The target is a flavin reductase from Pseudomonadota.

Target sequence: MTTTGSDLSFREAMSCLGAAVNVVTSAGSAGRLGFTATAVCSVSDQPPTLIVCMNRSSAQNEGVKSNGVLCVNTLSHEQQDLGAVFAGMTQARSEERFLGASWSTLATGAPVLHGSLASFDCEIERVIEVGTHSVFVCSVLDVATNRTGESLVYFRRRYCATQGFDGS

Starting binder: SLYYRTVRKAEKTAKEIEAIAEELGDEEVNKLADDYRDALFNLQDQGNLPFSGPPEEVEKAAKRLEEVAKKFAKAVKRAQ

Computed backbone of the complex, before any changes:
Amino acid sequence: MTTTGSDLSFREAMSCLGAAVNVVTSAGSAGRLGFTATAVCSVSDQPPTLIVCMNRSSAQNEGVKSNGVLCVNTLSHEQQDLGAVFAGMTQARSEERFLGASWSTLATGAPVLHGSLASFDCEIERVIEVGTHSVFVCSVLDVATNRTGESLVYFRRRYCATQGFDGS
Amino acid sequence: SLYYRTVRKAEKTAKEIEAIAEELGDEEVNKLADDYRDALFNLQDQGNLPFSGPPEEVEKAAKRLEEVAKKFAKAVKRAQ
Repeated sequence: MTTTGSDLSFREAMSCLGAAVNVVTSAGSAGRLGFTATAVCSVSDQPPTLIVCMNRSSAQNEGVKSNGVLCVNTLSHEQQDLGAVFAGMTQARSEERFLGASWSTLATGAPVLHGSLASFDCEIERVIEVGTHSVFVCSVLDVATNRTGESLVYFRRRYCATQGFDGS
Repeated sequence: SLYYRTVRKAEKTAKEIEAIAEELGDEEVNKLADDYRDALFNLQDQGNLPFSGPPEEVEKAAKRLEEVAKKFAKAVKRAQ
């Protein structure tokens, strides 16, 4: 069971690593782009640095590299439908994906999601190719935060919301 | 994995569809080639969740690709 089973076993194990759902956006020479991702991780506080991992099979991968900028928009629990749109779970085309929400900009021109829990507006400093994915090492130039809402989490291939402990 | 095999198959089919559409230059054929590319685009984006969308979403996307390819084949016959 190891050939197909080891593929399924790794993906299944990774699905248990509950992760915040983000819509990663970009703009520039390749136009406005966006995709849903959970593979976002802080790297450094000083200088403020994060990584984003993106599927190389995505047609948007080269566009993000060409644009050279991205914004990580961390979704609230109320934004699961938007997460599904940018994950390719609807028939919405490129620009159509953006119509369901309000967008602004900060420093880079990458679309910043109104109502996100946080947005991290970034320049891409380096790209590292690792198997099926690109790792974008990003310098964070500006941020926006929103104090309301719970985090949207992808866990065991389901969307979930965070809930604080309440023993009362 | 089923996701990556599905994507590779669809990428091969997209190349074939694009080549036929370029050769024929028919408006309906070109639109359906674009529809196939868009459906493939959506399937490819599911790979940014660890490491595919839910199995039922992958199957839905694969079905959409098959539907568009079927319409494309019919449009090619009408254009020839």

All structures and outcomes described here are computed predictions, and none comes from an experiment.

The first candidate carries D45V, which lowers predicted affinity relative to the starting design. In that design, D45 on the binder's second helix hydrogen-bonds to target S58 and Q60 and forms a salt bridge with target R97. Valine's side chain can do neither, and the candidate cannot be placed on the target with confidence, which suggests that this polar site needs a polar partner. The starting design remains the parent, meaning the best design so far and the one on which the next mutation is made.

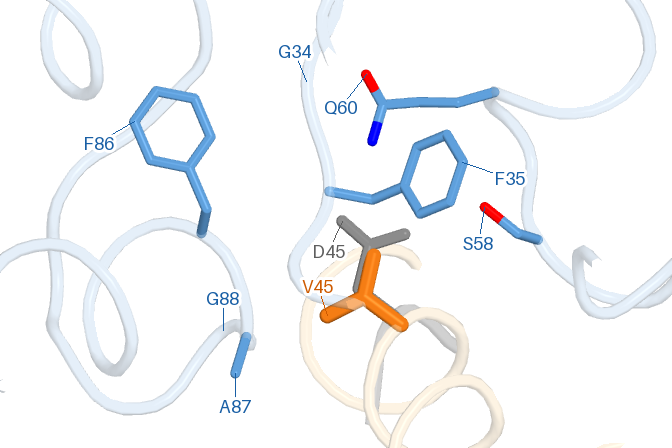
D45V among target residues including S58, Q60 and A87, with the old side chain in gray, the new one in orange and the target's residues in blue. Each close-up shows one of several predicted models, with close polar atoms joined by dashes; a bond that most other predictions lack is treated as absent in the text.

With S1R, binding is expected to stay about level with the parent. S1, at the binder's N-terminus, only grazes target D7. Arginine could in principle pair with that aspartate, but it finds no lasting contact with the target. The mutation is not kept.

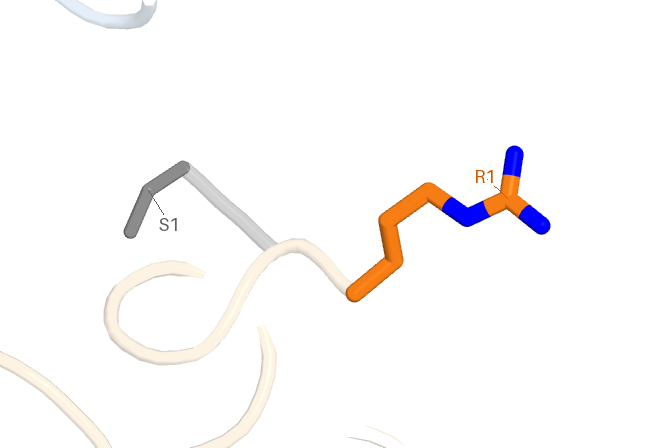
S1R, with the old binder laid onto the new pose and no target residue near enough to be drawn.

If E11Q is applied to the binder, predicted binding stays essentially flat. E11 sits on the first helix and just brushes target S57, as does the glutamine that replaces it. The negative charge seems to matter little at this fringe of the interface, and the parent is unchanged.

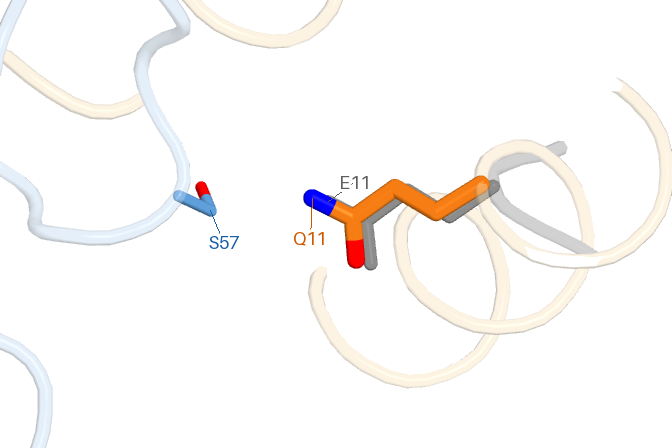
E11Q beside target S57.

F51G leaves the binder's modelled affinity about where it was. F51, in the loop after the second helix, rests against target F10, R11, M14 and H133. Glycine gives up that packing and makes a hydrogen bond from its backbone to target R11. Either the new bond offsets the loss or the ring contributes less than its contacts suggest. The parent keeps F51.

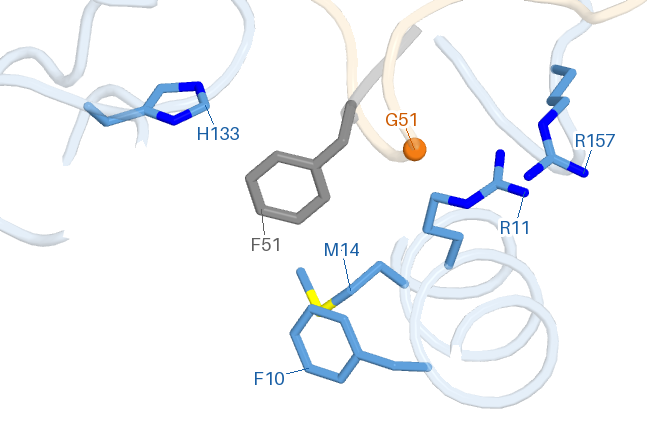
F51G with target F10, R11, M14, H133 and R157.

Once D38V is introduced, binding is expected to increase greatly relative to the parent. D38, on the binder's second helix, lies against target R93 and forms a salt bridge with it. Valine keeps the packing, while binder D34, a helical turn away, takes over the salt bridge. Nearby, binder F41 shifts from target A59 to S94, and binder N42 gains a hydrogen bond to the backbone of target A92.

A plausible reading is that valine suits the hydrocarbon stretch of the arginine, leaving D34 to meet its charged tip and letting the helix seat better. The D38V candidate becomes the parent.

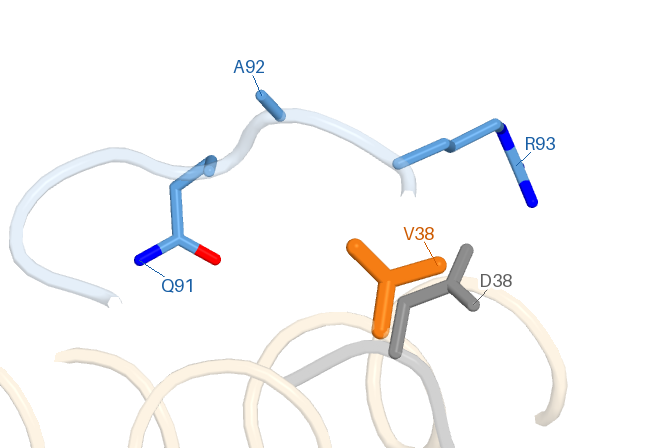
D38V with target Q91, A92 and R93.

If D45N is made on this parent, predicted binding drops sharply. Asparagine keeps the hydrogen bond to target Q60 and packs against target A87, but loses aspartate's bond to S58 and its salt bridge with R97. Binder N42 also loses its bond to target R97, and binder F41 leaves target S94. New contacts, including a salt bridge from binder D35 to target R93, do not compensate. Since asparagine is close to aspartate in shape, and valine also loses ground here, the negative charge is probably what matters. D45 stays.

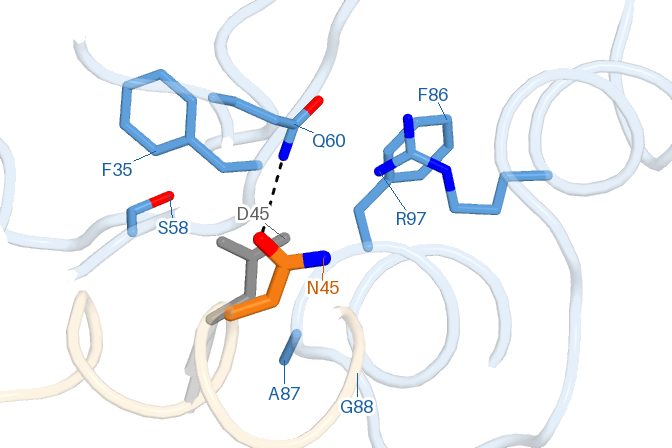
D45N among target residues including S58, Q60, A87 and R97.

N48F lowers computed affinity by a large margin. N48, at the end of the binder's second helix, sits against target F35 and hydrogen-bonds to the backbone of target N55. With phenylalanine there, no reliable bound arrangement emerges. An aromatic neighbour might seem to invite another ring, but phenylalanine cannot make that hydrogen bond and may be too bulky for the space. The candidate is set aside.

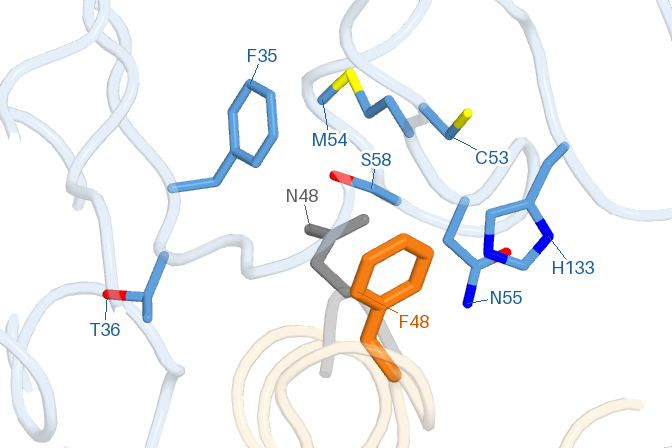
N48F laid onto the parent's pose, with target residues including F35, M54, N55 and H133.

For the Y4E candidate, binding is expected to remain close to the parent's. In the parent, Y4 on the first helix makes only glancing contact with target T132 and H133. Glutamate is similarly peripheral, skimming target R11 without forming a salt bridge. Little appears to be lost or gained, and Y4 is retained.

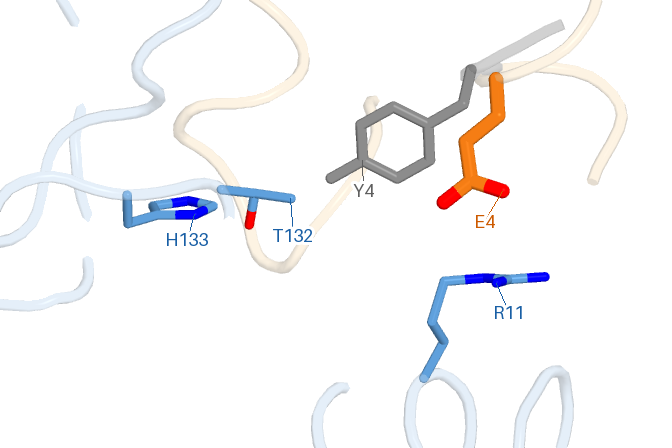
Y4E with target R11, T132 and H133.

If N42L is applied, modelled binding falls steeply. N42, on the binder's second helix, nestles against G88 and Q91 in a target loop, and hydrogen-bonds to the backbone of target T90 and A92 as well as to R97. Leucine is roughly similar in size but has no polar side-chain atoms, and the candidate's position on the target becomes uncertain. The amide's hydrogen bonds likely anchor the helix to this loop. N42 stays.

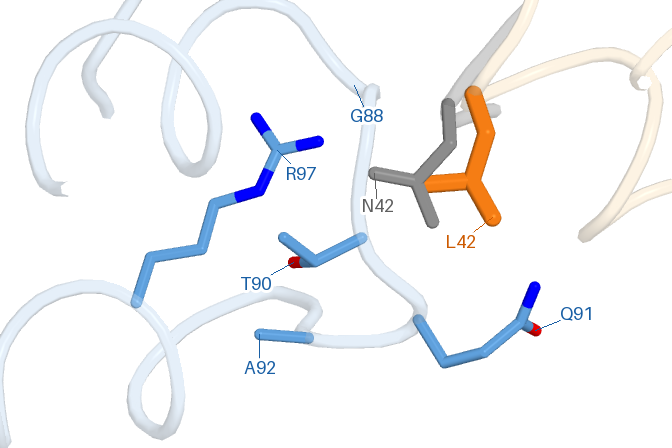
N42L with target G88, T90, Q91, A92 and R97.

F41W lowers the binder's predicted affinity. In the parent, F41 on the second helix fits against target Q60, S94 and R97. Tryptophan contacts target A59 instead. Binder Q46 loses its hydrogen bond to the backbone of target G88, although binder D35 gains a salt bridge with target R93. The larger ring apparently cannot use the seat that phenylalanine occupies, and the mutation is dropped.

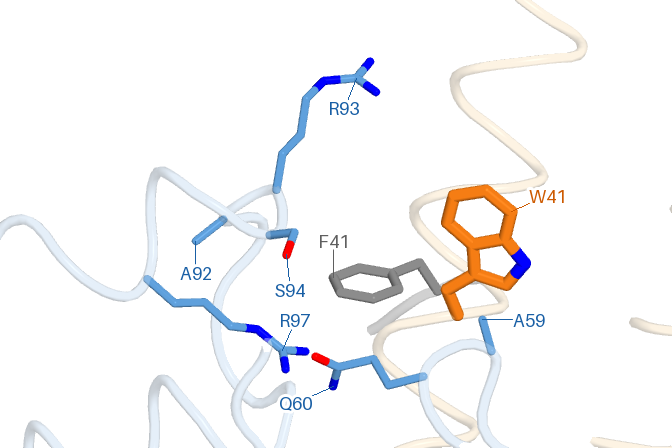
F41W among target residues including A59, Q60, S94 and R97.

With F51E in place, binding is expected to increase relative to the parent. The parent's F51 lies against target F10, R11 and H133. Glutamate keeps the contact with R11, reaches target S15 and R157, hydrogen-bonds to both the side chain and the backbone of S15, and forms a salt bridge with R157. On the binder's first helix, Y3 now packs against target S57, while Y4 bonds to target N55 and packs against T132.

This fits the neutral result for glycine: the ring seems dispensable, whereas a carboxylate can make use of the polar and positively charged groups nearby. The parent is now D38V+F51E.

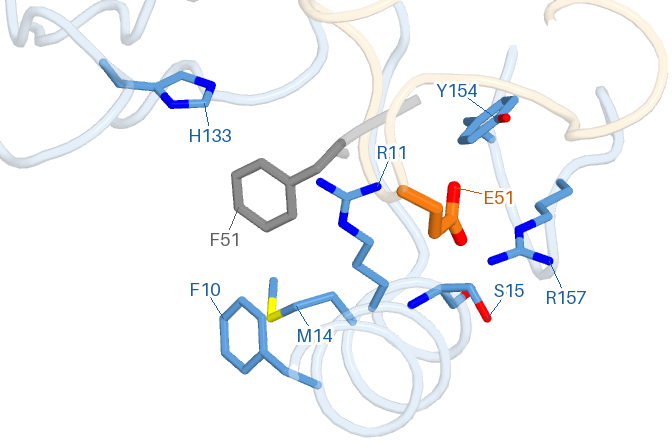
F51E among target residues including F10, R11, S15, H133 and R157.

If N42L is applied to this new parent, predicted binding again goes far down. Binder N42 still holds the backbone of target T90 and A92 and bonds to R97, and the leucine candidate again lacks a dependable placement. The gain at binder position 51 evidently cannot cover for that loss, so the parent stands.

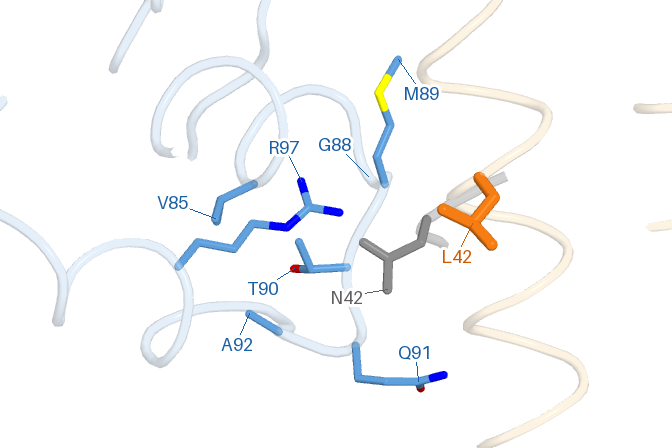
N42L on the D38V+F51E parent, with target residues including G88, T90, Q91, A92 and R97.

N42H greatly lowers modelled affinity. Histidine, unlike leucine, can donate and accept hydrogen bonds, yet this candidate also fails to settle convincingly on the target. Polarity alone therefore seems insufficient. The target loop from G88 to A92 probably needs the compact shape and the donor and acceptor geometry of asparagine, and binder N42 is kept.

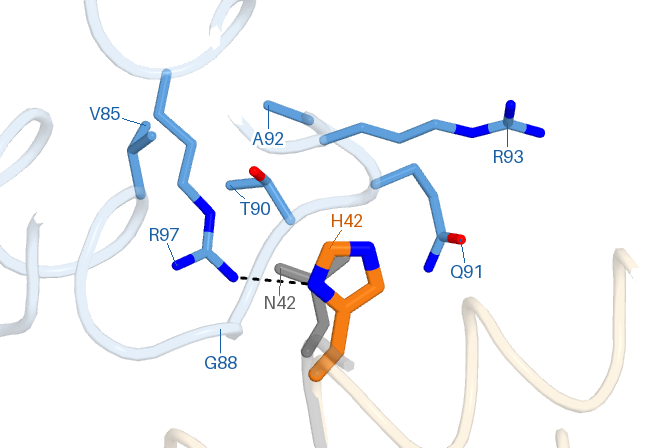
N42H among target residues including G88, T90, Q91, A92 and R97.

Once G47T is introduced, binding is expected to decrease relative to the parent. G47, late in the binder's second helix, hydrogen-bonds through its backbone to target N55. Threonine also bonds to N55 and packs against it, but the backbone bond is gone, and binder Y3 loses contact with target S57. A branched side chain may hinder the close approach that glycine allows. G47 stays.

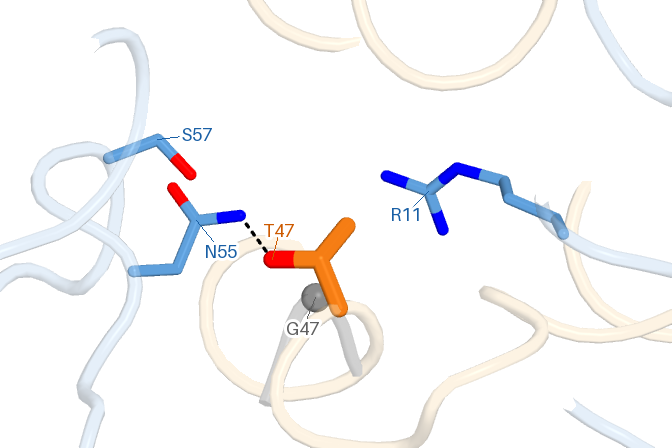
G47T with target R11, N55 and S57.

If R64Y is applied to the binder, predicted binding goes up. R64, on the third helix, hardly reaches target Q91, whereas tyrosine packs against it. The flat ring probably offers the glutamine a broader, steadier surface than a flexible arginine does, adding support to the same target loop that binder N42 holds. The mutation is carried forward.

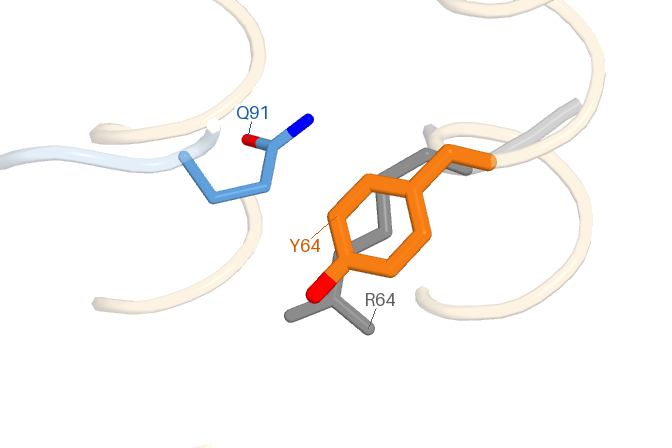
R64Y beside target Q91.

The best design overall is D38V+F51E+R64Y. It is predicted to bind far better than the starting design, and its interface is modelled with confidence.

Final binder: SLYYRTVRKAEKTAKEIEAIAEELGDEEVNKLADDYRVALFNLQDQGNLPESGPPEEVEKAAKYLEEVAKKFAKAVKRAQ

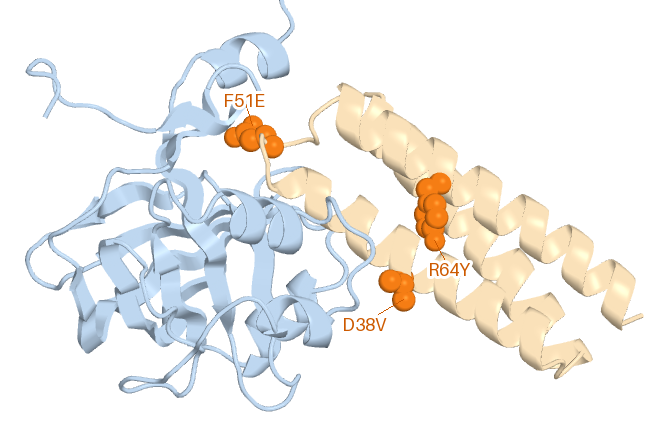
The whole final complex, with the target in pale blue, the binder in pale orange and the side chains changed by D38V+F51E+R64Y as orange spheres.

Against this target, the predictions favor a binder whose second helix carries a closely fitted polar core. Binder position 42 wants asparagine for the backbone of target T90 and A92, position 45 wants negatively charged aspartate for target S58, Q60 and R97, and position 48 does well with asparagine against target F35 and N55. Beside them, phenylalanine is preferred to tryptophan at binder position 41, and glycine to threonine at 47. Binder L49 and P50 cover target Y154, and binder P54 and E57 meet target M89, though no candidate tests these contacts.

Around that core, the predictions favor a small hydrophobic side chain at binder position 38 against target R93, with binder D34 supplying the salt bridge, and tyrosine at 64 against target Q91. They also favor glutamate at 51, although its contacts with target S15 and R157 do not appear in the final modelled interface, so the reason for that gain is less certain. The mutations tried at binder positions 1, 4 and 11 make little difference. The changes to avoid, as modelled, are removing the charge at 45, putting hydrophobic residues at 42, 45 or 48, and adding bulk at 41, 42 or 47.